Q: The target is a DNA polymerase beta domain protein region from Pseudanabaena, and the binder is a 93-residue minibinder.

Target: MISSHDLQTYIAGAKQRQRQKQILLDDRYELLQTVAQKGAEILKTDFAAHKVWLFGSGLRRDLIHVESDVDLAVEGLAEASYFRAVSRLLDLNANVSVDLVMLDDASENLRDRIIREGKEL

Starting design: GREEAERAVARLVARLTKTRRRRRIRRHAARQIRRIGGDEAALVRFARDNGEALQKIHRRDARLAELMDEIRAAGVRSDEEFIRLLARELRRQ

This is the structural model for those sequences.
């Protein structure tokens, strides 16, 4: 049988765990923004890319989980540079992966969503 | 315990969802190698220009065995239990 004291202890613990989870999610969100911005800078300055977008779960705080990663789309990246670009993006943070989409390789639906809903960096 | 197993499976699933990146990388490589064909000099240039980058990408993706060890250490000993946890996490995605 669960006592009133035991129930209050459980509720207090659940509230503390929720606060800790929110702190972690906020930290993850800010980390992903930082990695995305640095990634866009690398793509533009070192690889001559024209435009870069952040898309996917990193766009919004309510879409993030503690292991969310960065999705970037790029316009103007030479195909021959793709692997070196991905390698450089992965060097930004050992705990954050980056998926890089060349916009010309995206399906029309994905391309439209990126342009319409993505955040140009 | 169970919470540790659930977290370890979630990390495995997060790593497996990066399979899209792995397929994309493989597609780009296959396309470039196909254009090279039998041109030995071009193949050598491709390997020289991209080898280090591809090895680094591969190393970042080679964590799967470690994650399986973490799942086993969390107490998931049967294949059936592992498959149930994996399926639940994949449906949540």
């Amino acid at each position: 049988m669960i006592s009133s004291h035991d129930l209050q202890t459980y509720i207090a613990g659940a509230k503390q765990r929720q606060r800790q989870k929110q702190i972690l999610l906020d930290d993850r969100y800010e980390l992903l923004q930082t990695v995305a911005q640095k990634g866009a800078e690398i793509l533009k300055t070192d690889f001559a890319a024209h435009k870069v977008w952040l898309f996917g779960s990193g766009l919004r705080r309510d879409l993030i989980h503690v292991e969310s990663d960065v999705d970037l789309a790029v316009e103007g990246l030479a195909e021959a540079s793709y692997f070196r670009a991905v390698s450089r993006l992965l060097d930004l943070n050992a705990n954050v992966s980056v998926d890089l989409v060349m916009l010309d390789d995206a399906s029309e639906n994905l391309r439209d969503r990126i342009i319409r809903e993505g955040k140009e960096l | 315990g169970r919470e540790e197993a659930e977290r370890a499976v979630a990390r495995l699933v997060a790593r497996l969802t990066k399979t899209r990146r792995r397929r994309r990388i493989r597609r780009h490589a296959a396309r470039q190698i196909r254009r090279i064909g039998g041109d030995e000099a071009a193949l050598v240039r491709f390997a020289r220009d991209n080898g280090e980058a591809l090895q680094k990408i591969h190393r970042r993706d080679a964590r799967l065995a470690e994650l399986m060890d973490e799942i086993r250490a969390a107490g998931v000993r049967s294949d059936e239990e592992f498959i149930r946890l994996l399926a639940r996490e994949l449906r949540r995605q």

How does the binder sit?

A: All structures and binding effects here are predicted, not measured. Mainly through its second and third helices, the binder surrounds target Phe83 with Ile25, His28, Ala29, Phe46, Asn50, Ala53 and Leu54. Around that patch, binder arginines and lysines pair with target Asp69, Glu79, Asp91, Asp99 and Asp105.

Q: What does Ala29Ser + Arg31Tyr do to the binder?

A: It makes a far poorer predicted binder. Originally, Ala29 rests against target Phe83, and Arg31 forms salt bridges with target Glu79 and Asp105. The variant cannot be placed reliably; lost charge pairing or a hydroxyl beside the ring could be responsible.

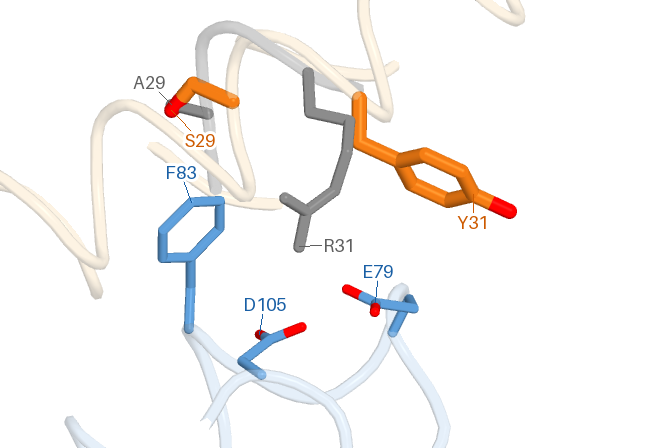
Ala29Ser + Arg31Tyr, with old side chains gray, new ones orange, and target Glu79, Phe83 and Asp105 blue. Each close-up shows one of several predicted models, with close polar atoms joined by dashes; the description keeps to bonds found in a majority of the models.

Q: And Glu4Arg, in the first helix?

A: Predicted binding is essentially unchanged. Neither side chain keeps contact with the target. Binder Arg27 gains a salt bridge to target Asp105, but the starting design remains the best design so far.

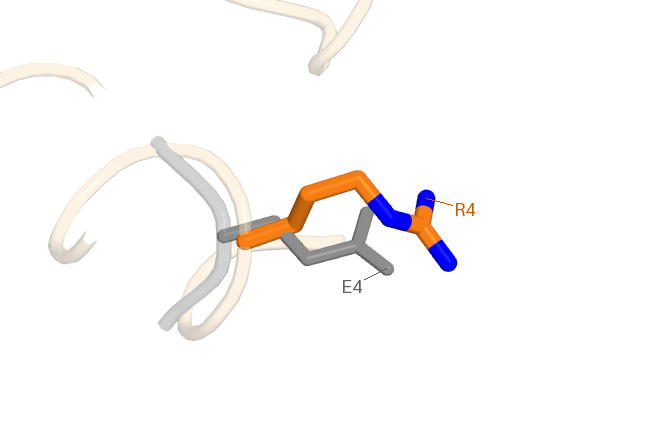
Glu4Arg, with no target residue near enough to draw.

Q: How does Ile25Gly + Ile57Leu fare?

A: The modelled interface deteriorates. Ile25 lies against target Phe83, and Ile57 against target Val86 and Leu90. The new contacts are uncertain, though glycine removes a nonpolar side chain and may loosen the helix.

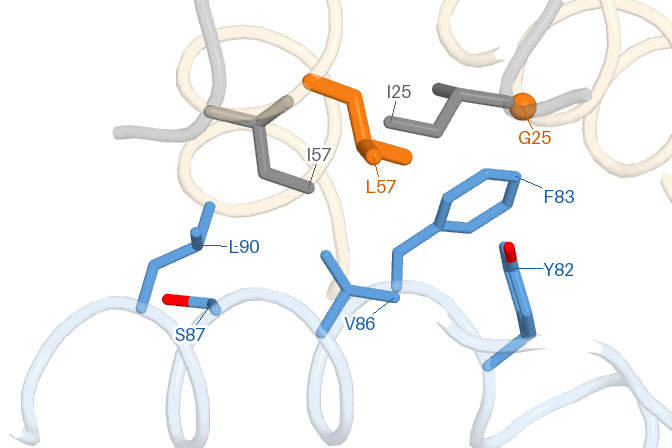
Ile25Gly + Ile57Leu laid onto the earlier pose, with target Tyr82, Phe83, Val86, Ser87 and Leu90.

Q: What about Ile25Val + Arg60Tyr?

A: This is a poorer predicted binder. Val25 still meets target Phe83. Arg60 hydrogen-bonds to the target backbone at Leu90, Ala94 and Val96, whereas Tyr60 only leans on Leu90. Losing those bonds is a plausible cost, though the smaller valine may contribute.

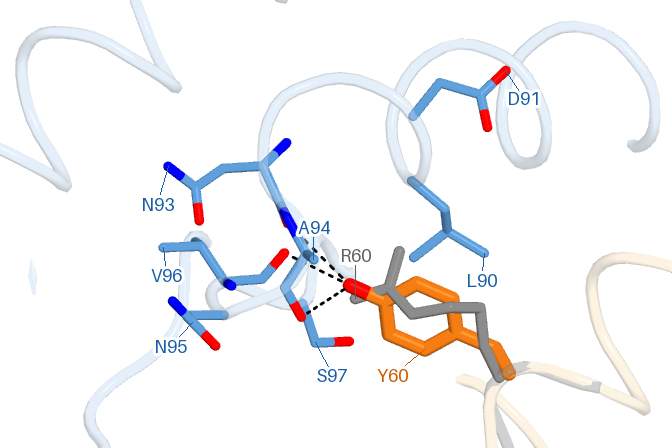
Arg60Tyr beside target Leu90, Asp91 and the loop from Asn93 to Ser97.

Q: What happens with Lys56Arg, in the third helix?

A: The modelled interface improves greatly, making this the best design so far. Arg56 keeps the salt bridge to target Asp91 but drops lysine's hydrogen bond to target Ser87. Binder Ile25 now reaches target Val86, and binder Ile57 reaches target Phe83 and Ser87, so the benefit may come from snugger packing nearby.

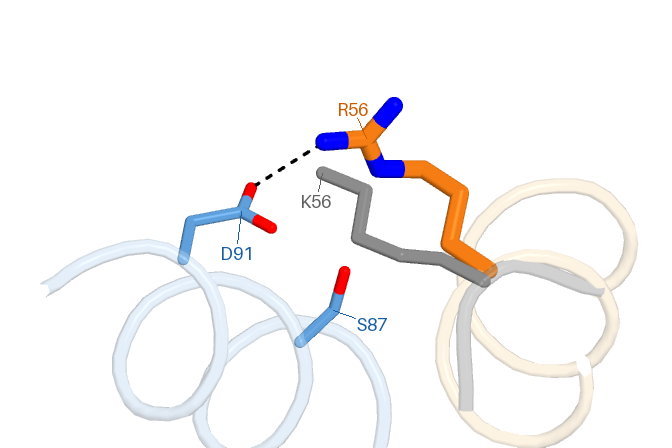
Lys56Arg with target Ser87 and Asp91.

Q: On that background, what does Arg20Lys + Gln32Ile do?

A: Predicted binding falls sharply. Arg20 only grazes target Asp71 and Asp99, and Lys20 holds no lasting contact. Ile32 touches target Phe83 but cannot make glutamine's hydrogen bond to the backbone of target Glu79, which may be an important anchor. Binder Arg21 also lets go of target Ser97 and Asp99.

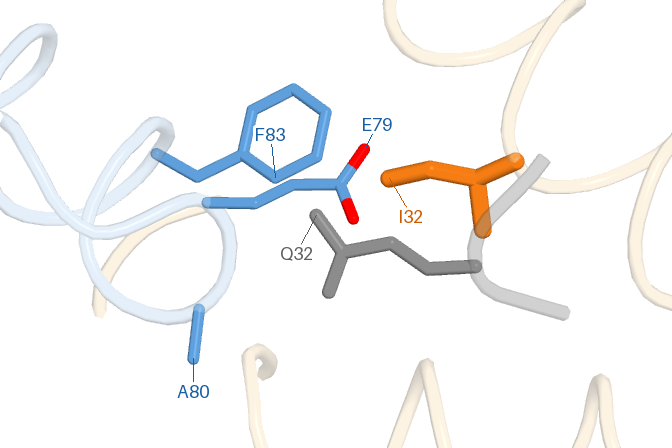
Gln32Ile with target Glu79, Ala80 and Phe83.

Q: And Arg21Phe + Arg35Ala, both in the second helix?

A: The variant is a better predicted binder, and both mutations carry forward. Arg21 touches target Leu90 and Asp99 and hydrogen-bonds to Ser97; Phe21 instead lies against target Val86, Val98 and Asp99. Ala35 gives up a salt bridge to target Glu79. The ring probably suits the nonpolar valines, although neither mutation is seen alone.

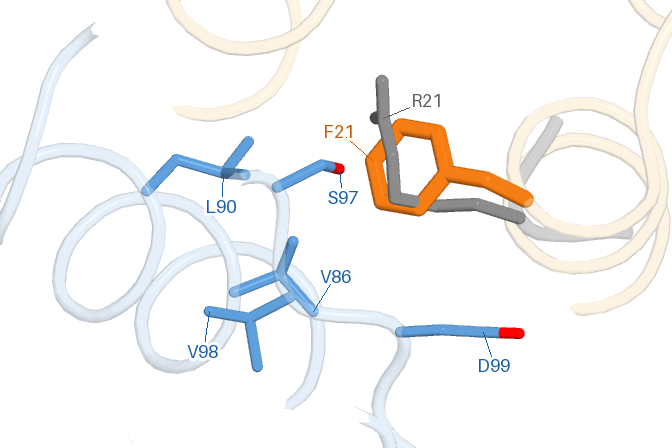
Arg21Phe with target Val86, Leu90, Ser97, Val98 and Asp99.

Q: How about Gln32Asn + Arg60Met?

A: The modelled interface deteriorates badly. The shorter Asn32 still hydrogen-bonds to target Glu79, but no longer to its backbone. Met60 touches target Leu90 and Asp91 without arginine's backbone bonds. Both positions thus release the target's main chain, a likely reason for the drop.

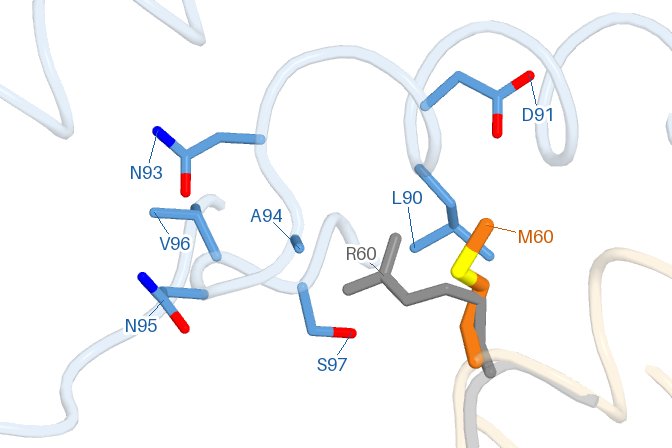
Arg60Met beside target Leu90, Asp91 and the loop from Asn93 to Ser97.

Q: What comes of Arg24His + Leu54Ala?

A: A much poorer predicted binder. Arg24 pairs with Asp99 and rests on Val101 along a target strand, while Leu54 meets target Phe83. No dependable arrangement emerges for the variant, but mostly neutral histidine and small alanine would be expected to weaken those contacts.

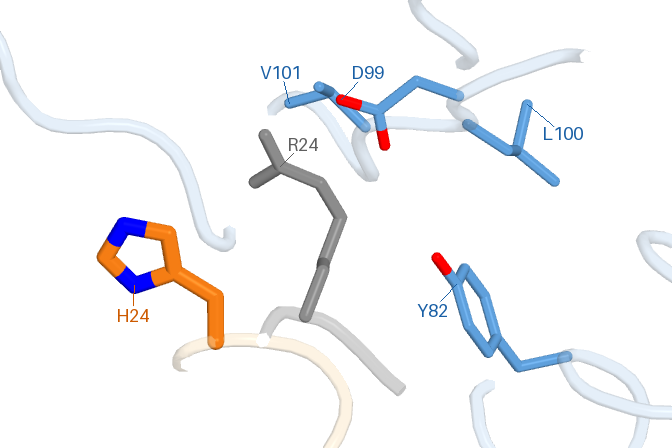
Arg24His laid onto the earlier pose, with target Tyr82, Asp99, Leu100 and Val101.

Q: What does Arg31Val do alone?

A: Predicted binding is far weaker. Arginine's salt bridges to target Glu79 and Asp105 disappear, and valine finds no stable partner. The binder shifts, with its Phe21 leaving target Val86 and its Ile25 leaving target Phe83. This suggests the long, positive side chain holds the second helix in place.

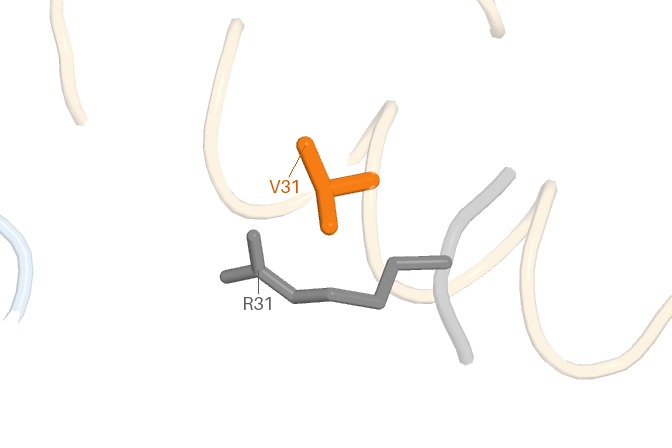
Arg31Val, with the old binder laid onto the new pose and no target residue near enough to draw.

Q: And Ile25Thr + Glu81Ser?

A: The modelled interface deteriorates severely. Thr25 trades isoleucine's contact with target Phe83 for others, including hydrogen bonds to target Tyr82, Asp99 and the Leu100 backbone. Binder His28 also loses target Phe83, while binder position 81 has no steady contact either way. The new polar bonds apparently cannot replace the original packing.

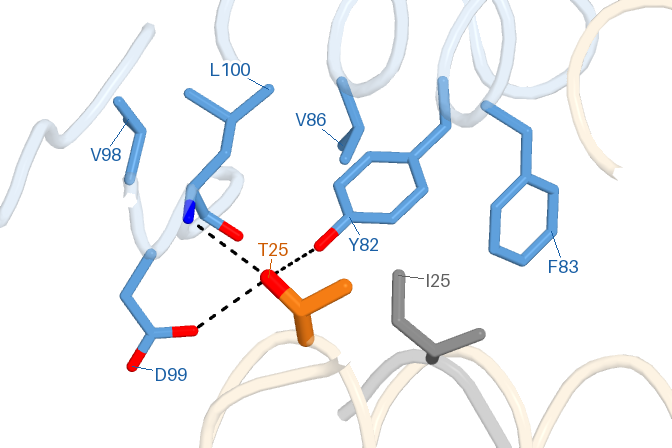
Ile25Thr with target Tyr82, Phe83, Val86, Val98, Asp99 and Leu100.

Q: How does Asn50Gln fare?

A: It is a far poorer predicted binder. Asn50 sits against target Phe83, and with glutamine the binder's placement becomes uncertain. There may be no room for an extra methylene, but no contacts confirm that.

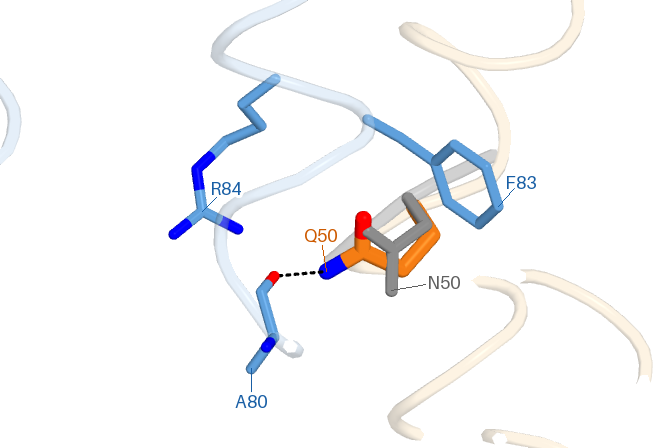
Asn50Gln with target Ala80, Phe83 and Arg84.

Q: What about Arg31Ile + Phe46Leu?

A: Predicted binding drops steeply, and no trustworthy pose emerges. Isoleucine, like valine, cannot make Arg31's salt bridges to target Glu79 and Asp105. Leucine removes the aromatic ring that Phe46 sets against target Phe83, but its share of the loss is unknown.

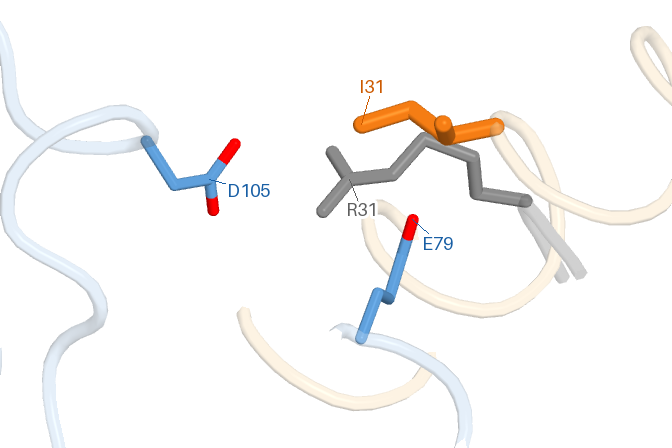
Arg31Ile laid onto the earlier pose, with target Glu79 and Asp105.

Q: And Leu54Lys?

A: This too is a much poorer predicted binder. Leu54 helps enclose target Phe83. Lysine's contacts cannot be assigned, but burying a charge in that nonpolar patch is probably costly.

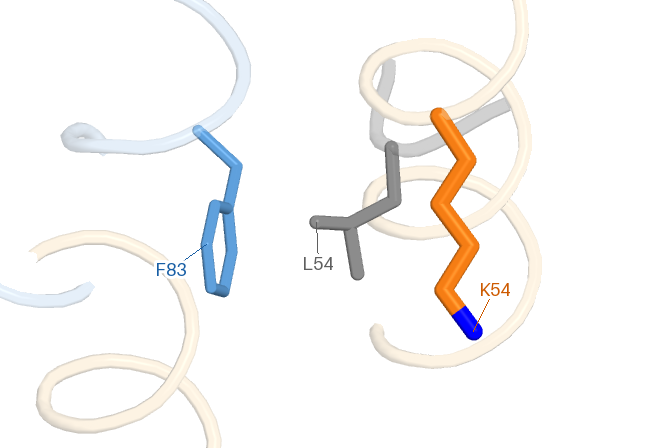
Leu54Lys with target Phe83.

Q: What happens with Ala29Leu + Asp49Glu?

A: The modelled interface improves, and this becomes the best design so far. Leu29 touches target Phe83 as alanine does, and Glu49 keeps a hydrogen bond from its own backbone to target Arg84. Binder Phe21 gains target Leu90, while binder Arg56 loses a bond to target Ser87 that appears with Arg21Phe + Arg35Ala. Leucine may cover the ring more fully, though the two mutations cannot be separated.

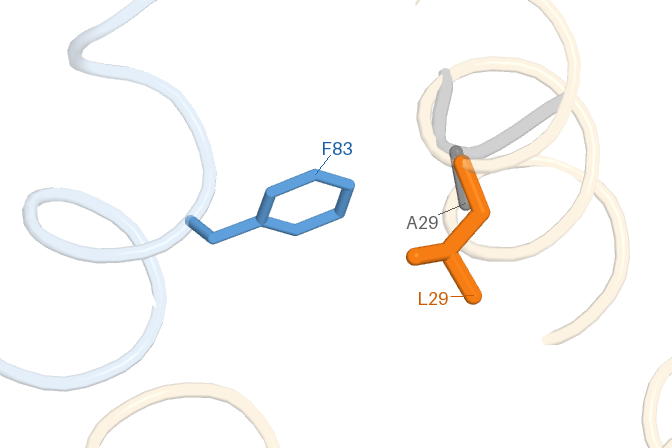
Ala29Leu with target Phe83.

Q: What does Arg56His do?

A: Predicted binding stays about level, so Arg56 is retained. Histidine replaces the salt bridge to target Asp91 with hydrogen bonds to target Ser87 and Asp91, and nestles against both and Leu90. A full positive charge therefore seems dispensable here.

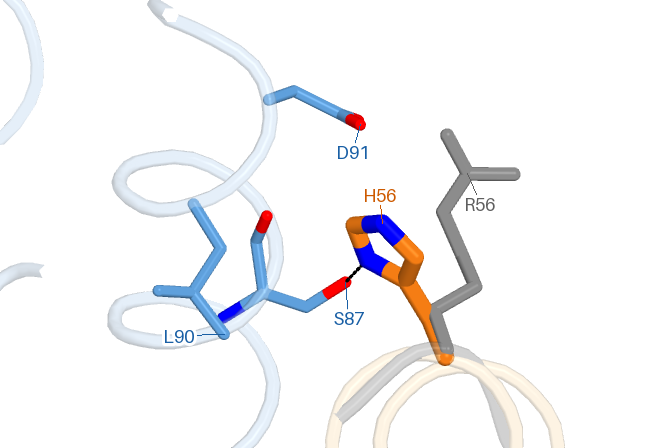
Arg56His with target Ser87, Leu90 and Asp91.

Q: Which design is best overall?

A: The one carrying Arg21Phe + Ala29Leu + Arg35Ala + Asp49Glu + Lys56Arg. It is a far better predicted binder than the start, with a confidently modelled interface.

Final design: GREEAERAVARLVARLTKTRFRRRIRRHLARQIRAIGGDEAALVRFARENGEALQRIHRRDARLAELMDEIRAAGVRSDEEFIRLLARELRRQ

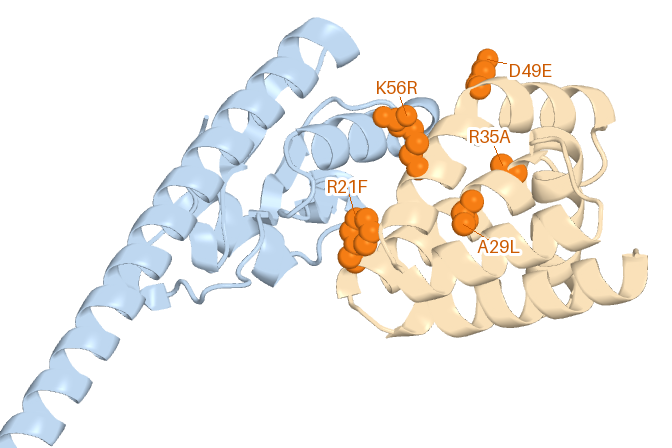
The whole final complex, with the target pale blue, the binder pale orange and the mutated side chains as orange spheres.

Q: So what does this target want from a binder?

A: The predictions favor a largely nonpolar enclosure for target Phe83, built from binder Ile25, His28, Leu29, Phe46, Ala53, Leu54 and Ile57, with binder Phe21 covering target Val86, Leu90 and Val98.

Around it, they favor long polar side chains: binder Arg31 for target Glu79 and Asp105, Arg24 for target Asp99, and arginine or histidine at 56 for target Asp91. Binder Gln32 and Arg60 bond to the target backbone. The evidence is firmest at positions 31, 50, 54 and 56, where mutations are seen alone.

They disfavor a charge at 54, glutamine in place of Asn50, and branched nonpolar residues at 31. Paired mutations also argue against a smaller or polar residue at 25, and against giving up the backbone bonds made by 32 and 60.